Tuning a minibinder against a DUF4177 domain-containing protein

The site on this DUF4177 domain-containing protein from Streptomycetaceae poses a problem of mixed chemistry. Along one target helix, nonpolar side chains lie among lysines and glutamates, and the neighbouring strands add more nonpolar surface and an arginine. A binder has to cover the greasy patches while accommodating charges of both signs.

Target sequence: MGFLNNAKAEVATQEAKKAYQQGRQVLTFKIIEANVSHRTTGVMSGVGEQIEAIEAEGWALYNMCAAEGKALSGDRSALICLFRRR

Starting binder, 93 residues: SALESARDDFFATVDGVDKGEADILDLLMAAFDLLEAIQQSKTASLKRKLQVAKEAAAALTRQSKPVKDGEILRIMRKIIREYQKTIASIENN

Computed backbone of the complex, before any changes:
């Protein structure tokens, strides 16, 4: 599990670099919550790593909301993250 | 099922990359999601998991051949290795 979270953060870094180099002023990024337990509260696996990776590339998290991912089972949520160029 | 949904999304993304409608980074995200679904599925047979993992690894290998960006290629090789480890793990049962 740690490998996948780190690898996803590496891909998020490349996405953030691409958008920044293209001159985008806004980056929207969807993060799918890992299905690791049936807990209602707690740390969201992999989410922080991806947000930190994007912010390291010149972006600032501006807003975030939850959404249901229809392409995935009902056991997983999507986080829609809006970043602005710093 | 979560596995079949992730597989369908992955191969739709492969098709999108082939057509120039999706980029390779979208494919890598779908590949990580599919690998996780394979590893976590409690309902899919080992035979089905093996079939899906082999198909995905083959598709990723093919997609990696024209990649020139060294960092993207490094990430692709990492995920391919994880697919191959998963295949080997299933075949050891």
């Amino acid at each position: 599990m740690g490998f996948l979270n780190n690898a996803k953060a590496e891909v998020a870094t490349q996405e953030a670099k691409k958008a920044y180099q293209q001159g985008r002023q806004v980056l929207t990024f969807k993060i799918i919550e890992a299905n690791v337990s049936h807990r209602t509260t707690g740390v969201m696996s992999g989410v922080g790593e991806q947000i930190e990776a994007i912010e390291a590339e010149g972006w600032a998290l501006y807003n975030m909301c939850a959404a249901e991912g229809k392409a995935l089972s009902g056991d997983r949520s999507a986080l829609i993250c809006l970043f602005r160029r710093r | 099922s979560a596995l079949e949904s992730a597989r369908d999304d992955f191969f739709a993304t492969v098709d999108g990359v082939d057509k120039g409608e999706a980029d390779i980074l979208d494919l890598l995200m779908a590949a990580f999601d599919l690998l996780e679904a394979i590893q976590q599925s409690k309902t899919a047979s080992l035979k089905r998991k093996l079939q899906v993992a082999k198909e995905a690894a083959a598709a990723l290998t093919r997609q990696s051949k024209p990649v020139k960006d060294g960092e993207i290629l490094r990430i692709m090789r990492k995920i391919i290795r994880e697919y191959q480890k998963t295949i080997a793990s299933i075949e050891n049962n």

The binder meets the site mainly through its second and fourth helices. Each mutant is compared with the parent sequence, meaning the best design up to that point. All structures here are computed, and every verdict on binding describes the quality of a predicted interface, untested by experiment.

1. Leu28→Trp, in binder helix 2, is predicted to bind far worse. The leucine rests against target Val11, whereas with tryptophan the binder cannot be placed on the target with confidence. The likely reason is that a large, rigid indole does not fit where the two helices meet so closely. Leu28 stays.

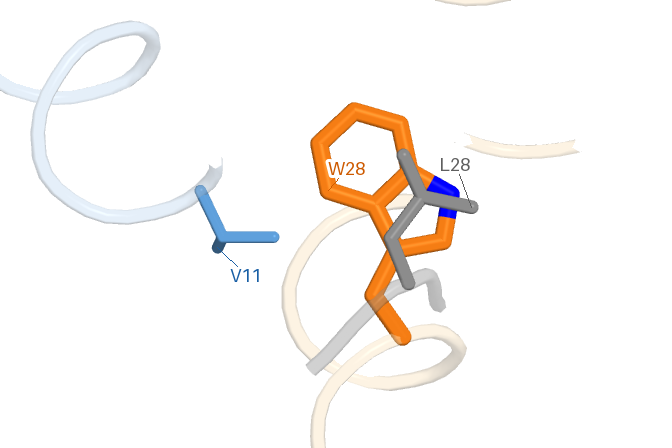
Leu28→Trp beside target Val11, with the old side chain in gray, the new one in orange and the target's residues in blue. Here and below, any dashes link polar atoms that lie close in one sampled model; a bond that most other predictions lack is treated as absent in the text.

2. Glu36→Phe, further along helix 2, is expected to bind about as well as the parent sequence. The glutamate forms salt bridges with target Lys8 and Arg76, and the phenylalanine exchanges these for nonpolar contact with target Met1, Leu4 and Ala34. The gain appears to balance the loss, and Glu36 is kept.

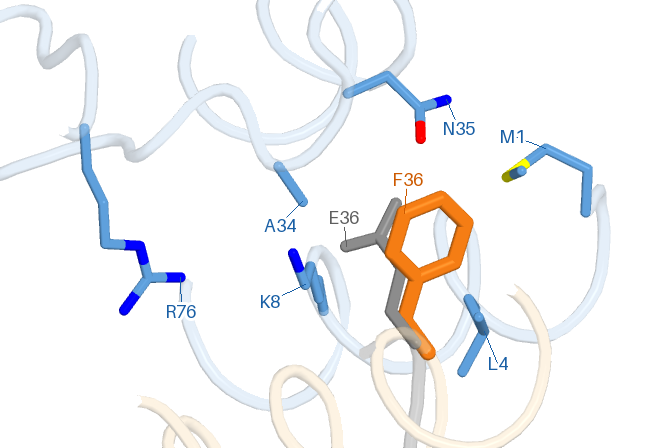
Glu36→Phe among target Met1, Leu4, Lys8, Ala34 and Arg76.

3. Gln40→Tyr, also in helix 2, leaves predicted binding essentially unchanged. Glutamine only grazes target Met1 and Asn35, and tyrosine merely brushes Asn35. An aromatic ring generally needs a surface to lie against, and this one seems to find none. The mutation is set aside.

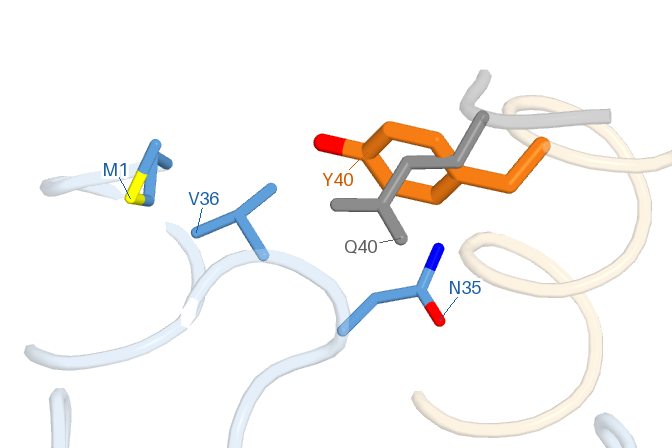
Gln40→Tyr with target Met1, Asn35 and Val36.

4. With Ala2→Asn, in helix 1, the binder is predicted to bind much as before. The alanine has no persistent contact with the target, while asparagine just reaches target Asn35 and Asp75. Such glancing polar contacts probably offer little over contact with water, and the parent sequence is retained.

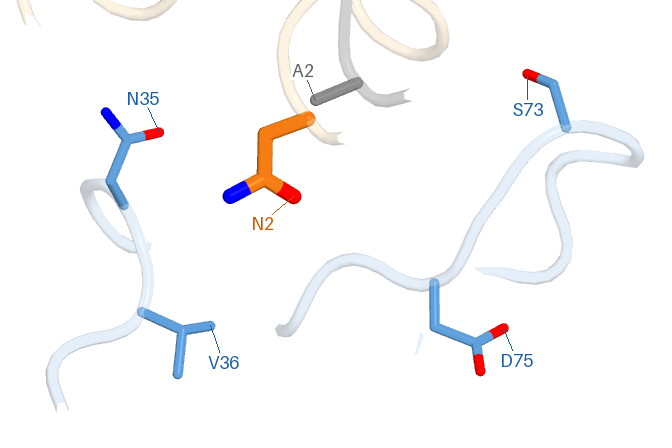
Ala2→Asn with target Asn35, Val36, Ser73 and Asp75.

5. Gln40→Leu is expected to be neither a stronger nor a weaker binder. Of the glutamine's faint contacts with target Met1 and Asn35, leucine keeps only the latter. Since amide, aromatic and aliphatic side chains fare alike, this position seems too peripheral to matter much. Gln40 remains.

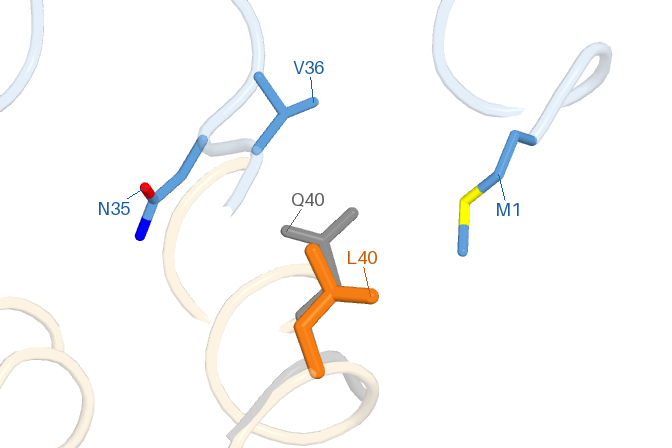
Gln40→Leu with target Met1, Asn35 and Val36.

6. Lys78→Gly, in helix 4, makes no appreciable difference to predicted binding. The lysine lies against target Phe3 and forms a salt bridge with target Glu10, while glycine retains only a trace of the Phe3 contact. Elsewhere, binder Leu35 settles onto target Leu4, which may compensate. Lys78 is kept.

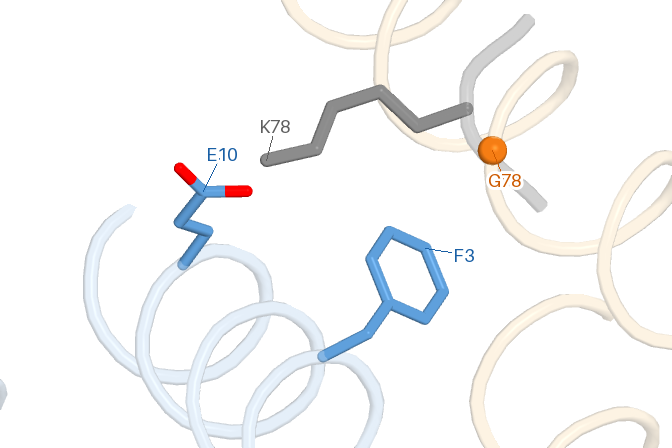
Lys78→Gly beside target Phe3 and Glu10.

7. Asp33→Asn, in helix 2, is predicted to bind better. The aspartate's salt bridge with target Lys8 becomes a hydrogen bond, and the asparagine also rests on target Ile32. In addition, binder Ala2 now meets target Arg76, and binder Glu36 meets target Ala34. A neutral amide is easier to remove from water than a carboxylate, so it may sit more comfortably beside isoleucine while still pairing with lysine. This mutant becomes the parent sequence.

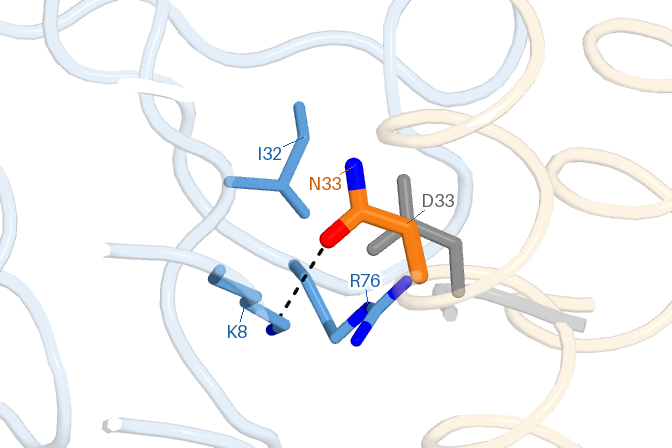
Asp33→Asn with target Lys8, Ile32 and Arg76.

8. Ala2→Tyr is expected to be a stronger binder than the new parent sequence. Alanine touches only target Arg76, whereas tyrosine lies against both Ile32 and Arg76 and makes a backbone hydrogen bond with target Ser73. Binder Ser5 also gains contact with target Ala71, and binder Gln40 forms a hydrogen bond to target Arg76. The ring plausibly supplies reach and nonpolar surface that asparagine lacks, although asparagine was tested without Asn33. Tyr2 is carried forward.

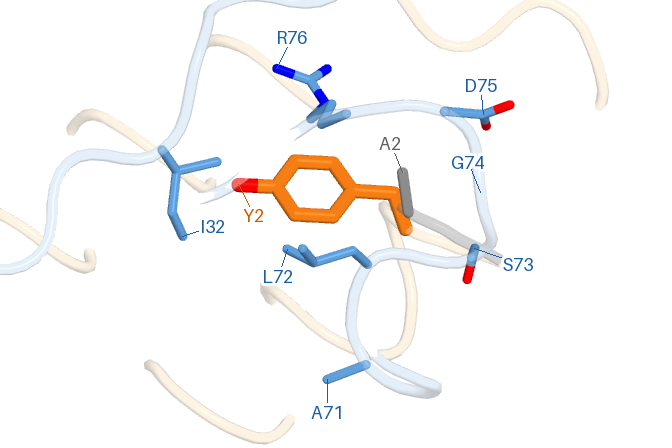
Ala2→Tyr among target Ile32, Ala71, Leu72, Ser73 and Arg76.

9. Ser1→Thr, at the binder's amino terminus, is predicted to bind about equally well. Both residues make only fleeting contact with target Ser73. An extra methyl group on the end of the chain probably stays exposed to solvent, and the mutation is not adopted.

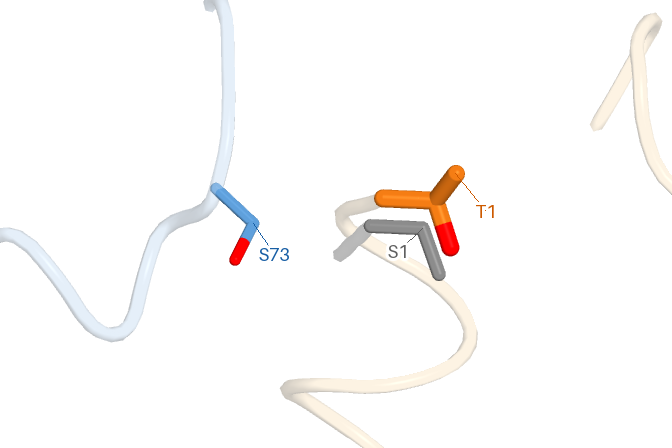
Ser1→Thr near target Ser73.

10. Leu25→Thr, early in helix 2, is expected to be a far weaker binder. Leucine nestles against target Gln14 and Glu15, but the threonine mutant yields no reliable bound arrangement. Even polar residues have carbon-rich stems that a leucine can cover. Threonine is shorter, more polar and less suited to a helix, and any of these differences could contribute. Leu25 is retained.

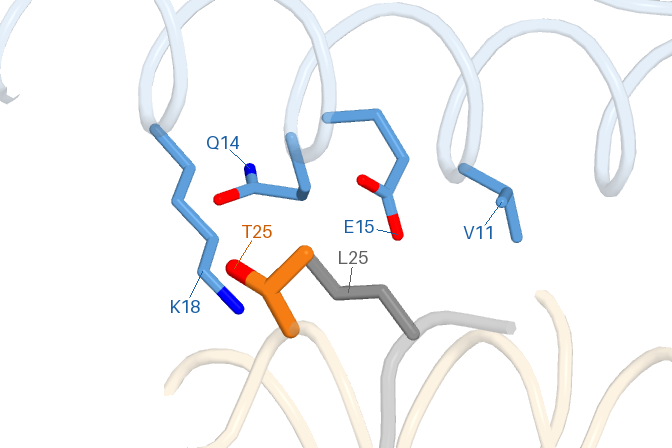
Leu25→Thr with target Val11, Gln14, Glu15 and Lys18.

11. The mutant Glu82→Lys, in helix 4, is predicted to bind worse. Either side chain leans on target Phe3, so the local contacts do not explain the result. Further away, binder Met29 loses target Phe29, while the contact between binder Asn33 and target Ile32, which comes and goes between models, reappears. The charge reversal may act indirectly, and Glu82 stays.

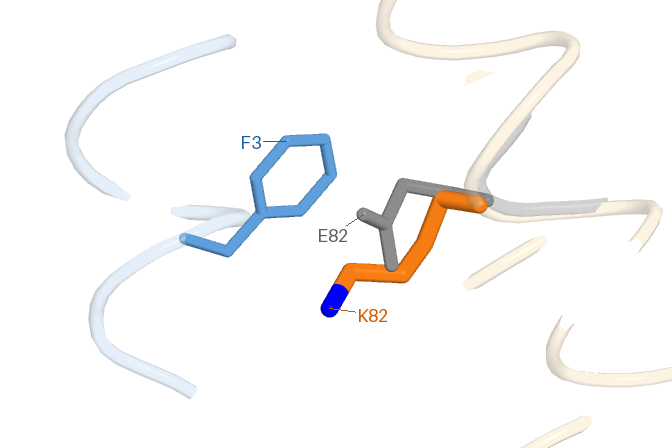
Glu82→Lys beside target Phe3.

12. Phe32→Leu, in the middle of helix 2, is predicted to bind far better. Phenylalanine contacts target Phe3, Ala7, Lys8 and Val11, and leucine keeps all but Val11. Binder Asn33 again meets target Ile32, and binder Glu71 comes near the similarly charged target Glu10. These changes alone hardly account for so large a gain. One reading is that the smaller side chain, still nonpolar, lets the helices seat together with less strain. Leu32 joins the parent sequence.

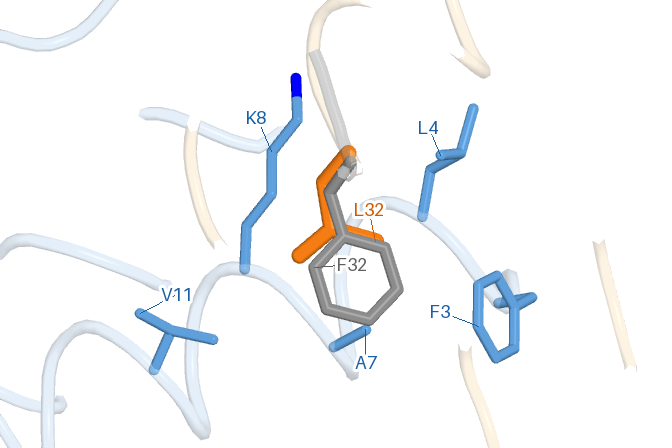
Phe32→Leu among target Phe3, Leu4, Ala7, Lys8 and Val11.

13. For Asp26→His, near the start of helix 2, expected binding is about the same. The aspartate sits close to target Glu15, a potentially repulsive pairing. Histidine removes that negative charge but scarcely engages Glu15, and binder Glu36 loses contact with target Ala34. Any electrostatic relief seems small or offset, so Asp26 stays.

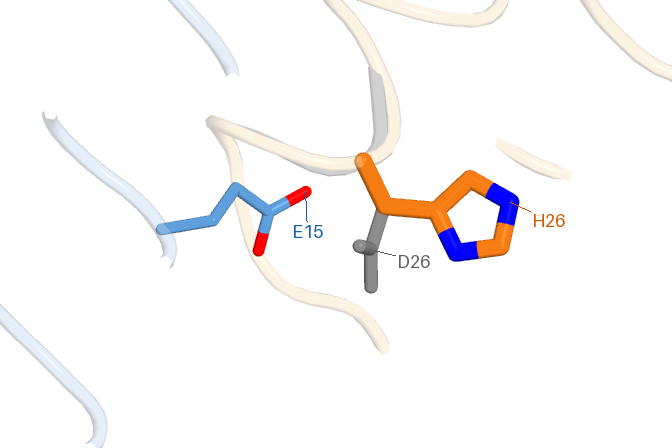
Asp26→His near target Glu15.

14. Asp26→Ser is predicted to bind on a par with the parent sequence. Serine also replaces the like-charge pairing with a marginal contact to target Glu15, and binder Glu36 again parts from target Ala34. Similar results from such different replacements suggest that the repulsion is mild, perhaps because water screens it. The mutation is dropped.

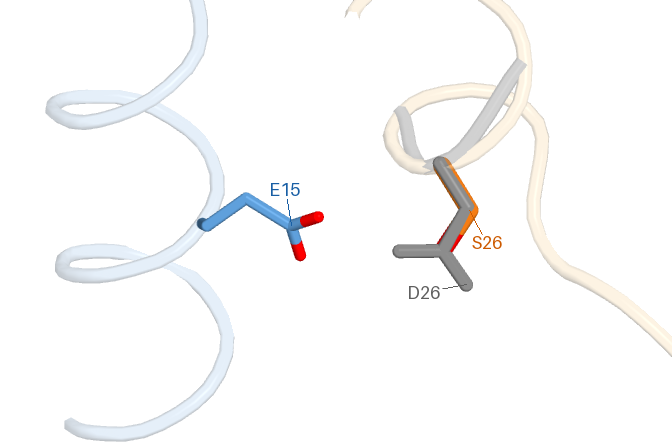
Asp26→Ser near target Glu15.

15. Lys78→Gln has little effect on predicted binding. In the current parent sequence, the lysine touches target Phe3, donates a hydrogen bond to target Asn6 and pairs with target Glu10. Glutamine preserves only the Phe3 contact. Taken with the glycine mutant, this suggests that the lysine's polar interactions bring little net benefit. The parent sequence is unchanged.

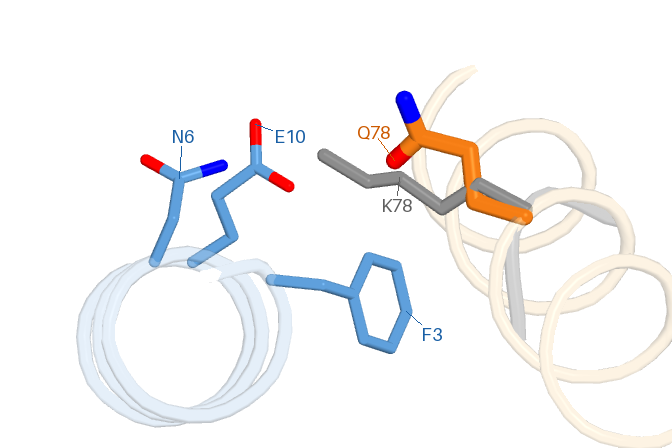
Lys78→Gln with target Phe3, Asn6 and Glu10.

16. Gln39→Glu, late in helix 2, is expected to be a binder of similar strength. The two side chains have nearly the same shape, and each only skims target Leu4. The added charge presumably remains in water, with no partner on the target. Gln39 is kept.

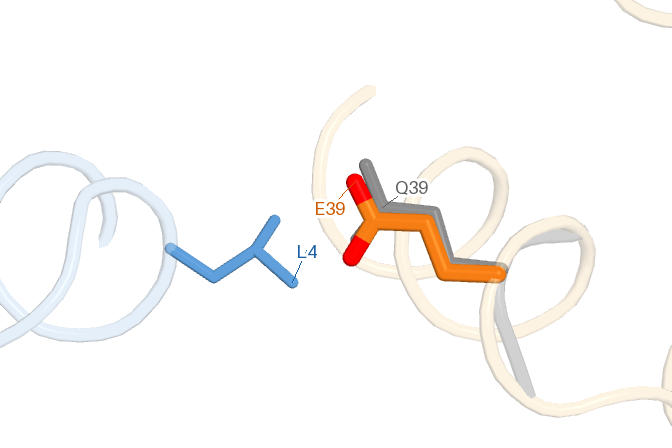
Gln39→Glu near target Leu4.

17. With Leu32→Trp, the design is predicted to bind far worse. Leucine fits against target Phe3, Ala7 and Lys8, whereas tryptophan reaches Phe3 and Leu4. The disturbance spreads, as binder Tyr2, Leu35 and Glu36 lose their respective contacts with target Leu72, Leu4 and Ala34. The indole probably wedges the binder out of position, which fits the order seen here: leucine, then the larger phenylalanine, with tryptophan also far behind leucine. Leu32 remains.

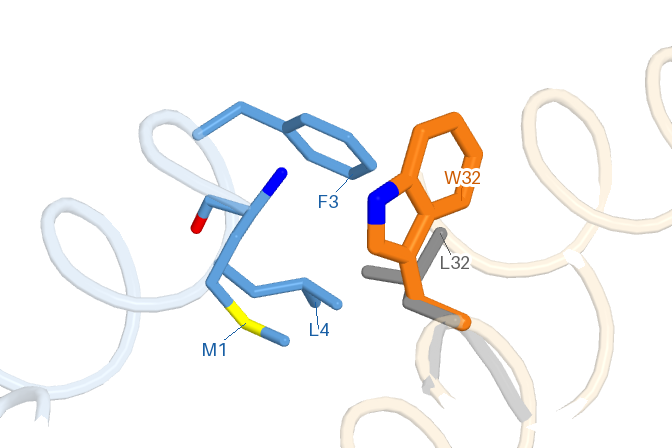
Leu32→Trp, with the old binder laid onto the new pose, beside target Met1, Phe3 and Leu4.

18. Met29→Trp, in helix 2, is expected to bind about as well as the parent sequence. Methionine lies across target Lys8 and Val11. Tryptophan keeps these, extends to target Ala12, Glu15 and Phe29, and forms a hydrogen bond with Glu15. Binder Ile75 also gains target Gln14, and binder Asp23 is no longer close to the like charge of target Glu15. However, binder Tyr2 loses target Ile32, and binder Ser5 loses its hydrogen bond to the backbone of target Ala71. The local gains seem to be paid for in helix 1, and Met29 is kept.

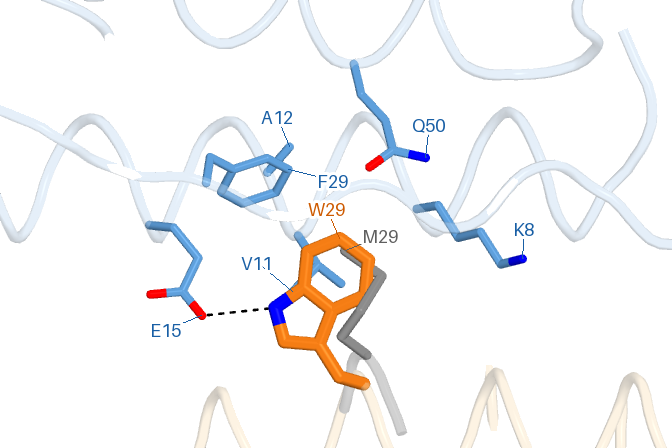
Met29→Trp among target Lys8, Val11, Ala12, Glu15 and Phe29.

The best design overall is Ala2→Tyr + Phe32→Leu + Asp33→Asn. It is predicted to bind far better than the starting sequence, and its interface is modelled with confidence.

Final sequence: SYLESARDDFFATVDGVDKGEADILDLLMAALNLLEAIQQSKTASLKRKLQVAKEAAAALTRQSKPVKDGEILRIMRKIIREYQKTIASIENN

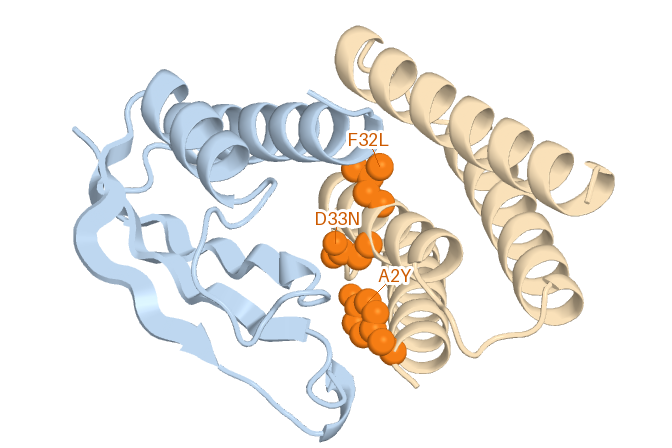
The whole final complex, with the target in pale blue, the binder in pale orange and the side chains that differ from the start as orange spheres.

For this target, the predictions favor a binder whose helix 2 presents medium-sized nonpolar side chains to the target helix. Binder Leu25 covers target Gln14 and Glu15, binder Leu28 meets target Val11, and binder Leu32 fits against target Phe3, Ala7 and Lys8. Position 29 is more forgiving and accepts methionine or tryptophan. Beside this core, the models prefer a neutral amide at position 33, between target Lys8 and Ile32, and a tyrosine at position 2, spanning target Ile32, Leu72 and Arg76.

Helix 4 flanks the core, with binder Arg74 and Ile75 at target Glu10 and binder Glu82 at target Phe3, although the first two are untested by mutation. The salt bridges from binder positions 36 and 78 can each be given up at little predicted cost, and the mutations tried at positions 1, 26, 39 and 40 change little.

The predictions argue against tryptophan at position 28 or 32, phenylalanine in place of leucine at 32, threonine at 25 and lysine at 82. On this surface they appear to reward side chains that fit the available space, and extra contacts alone do not ensure better predicted binding.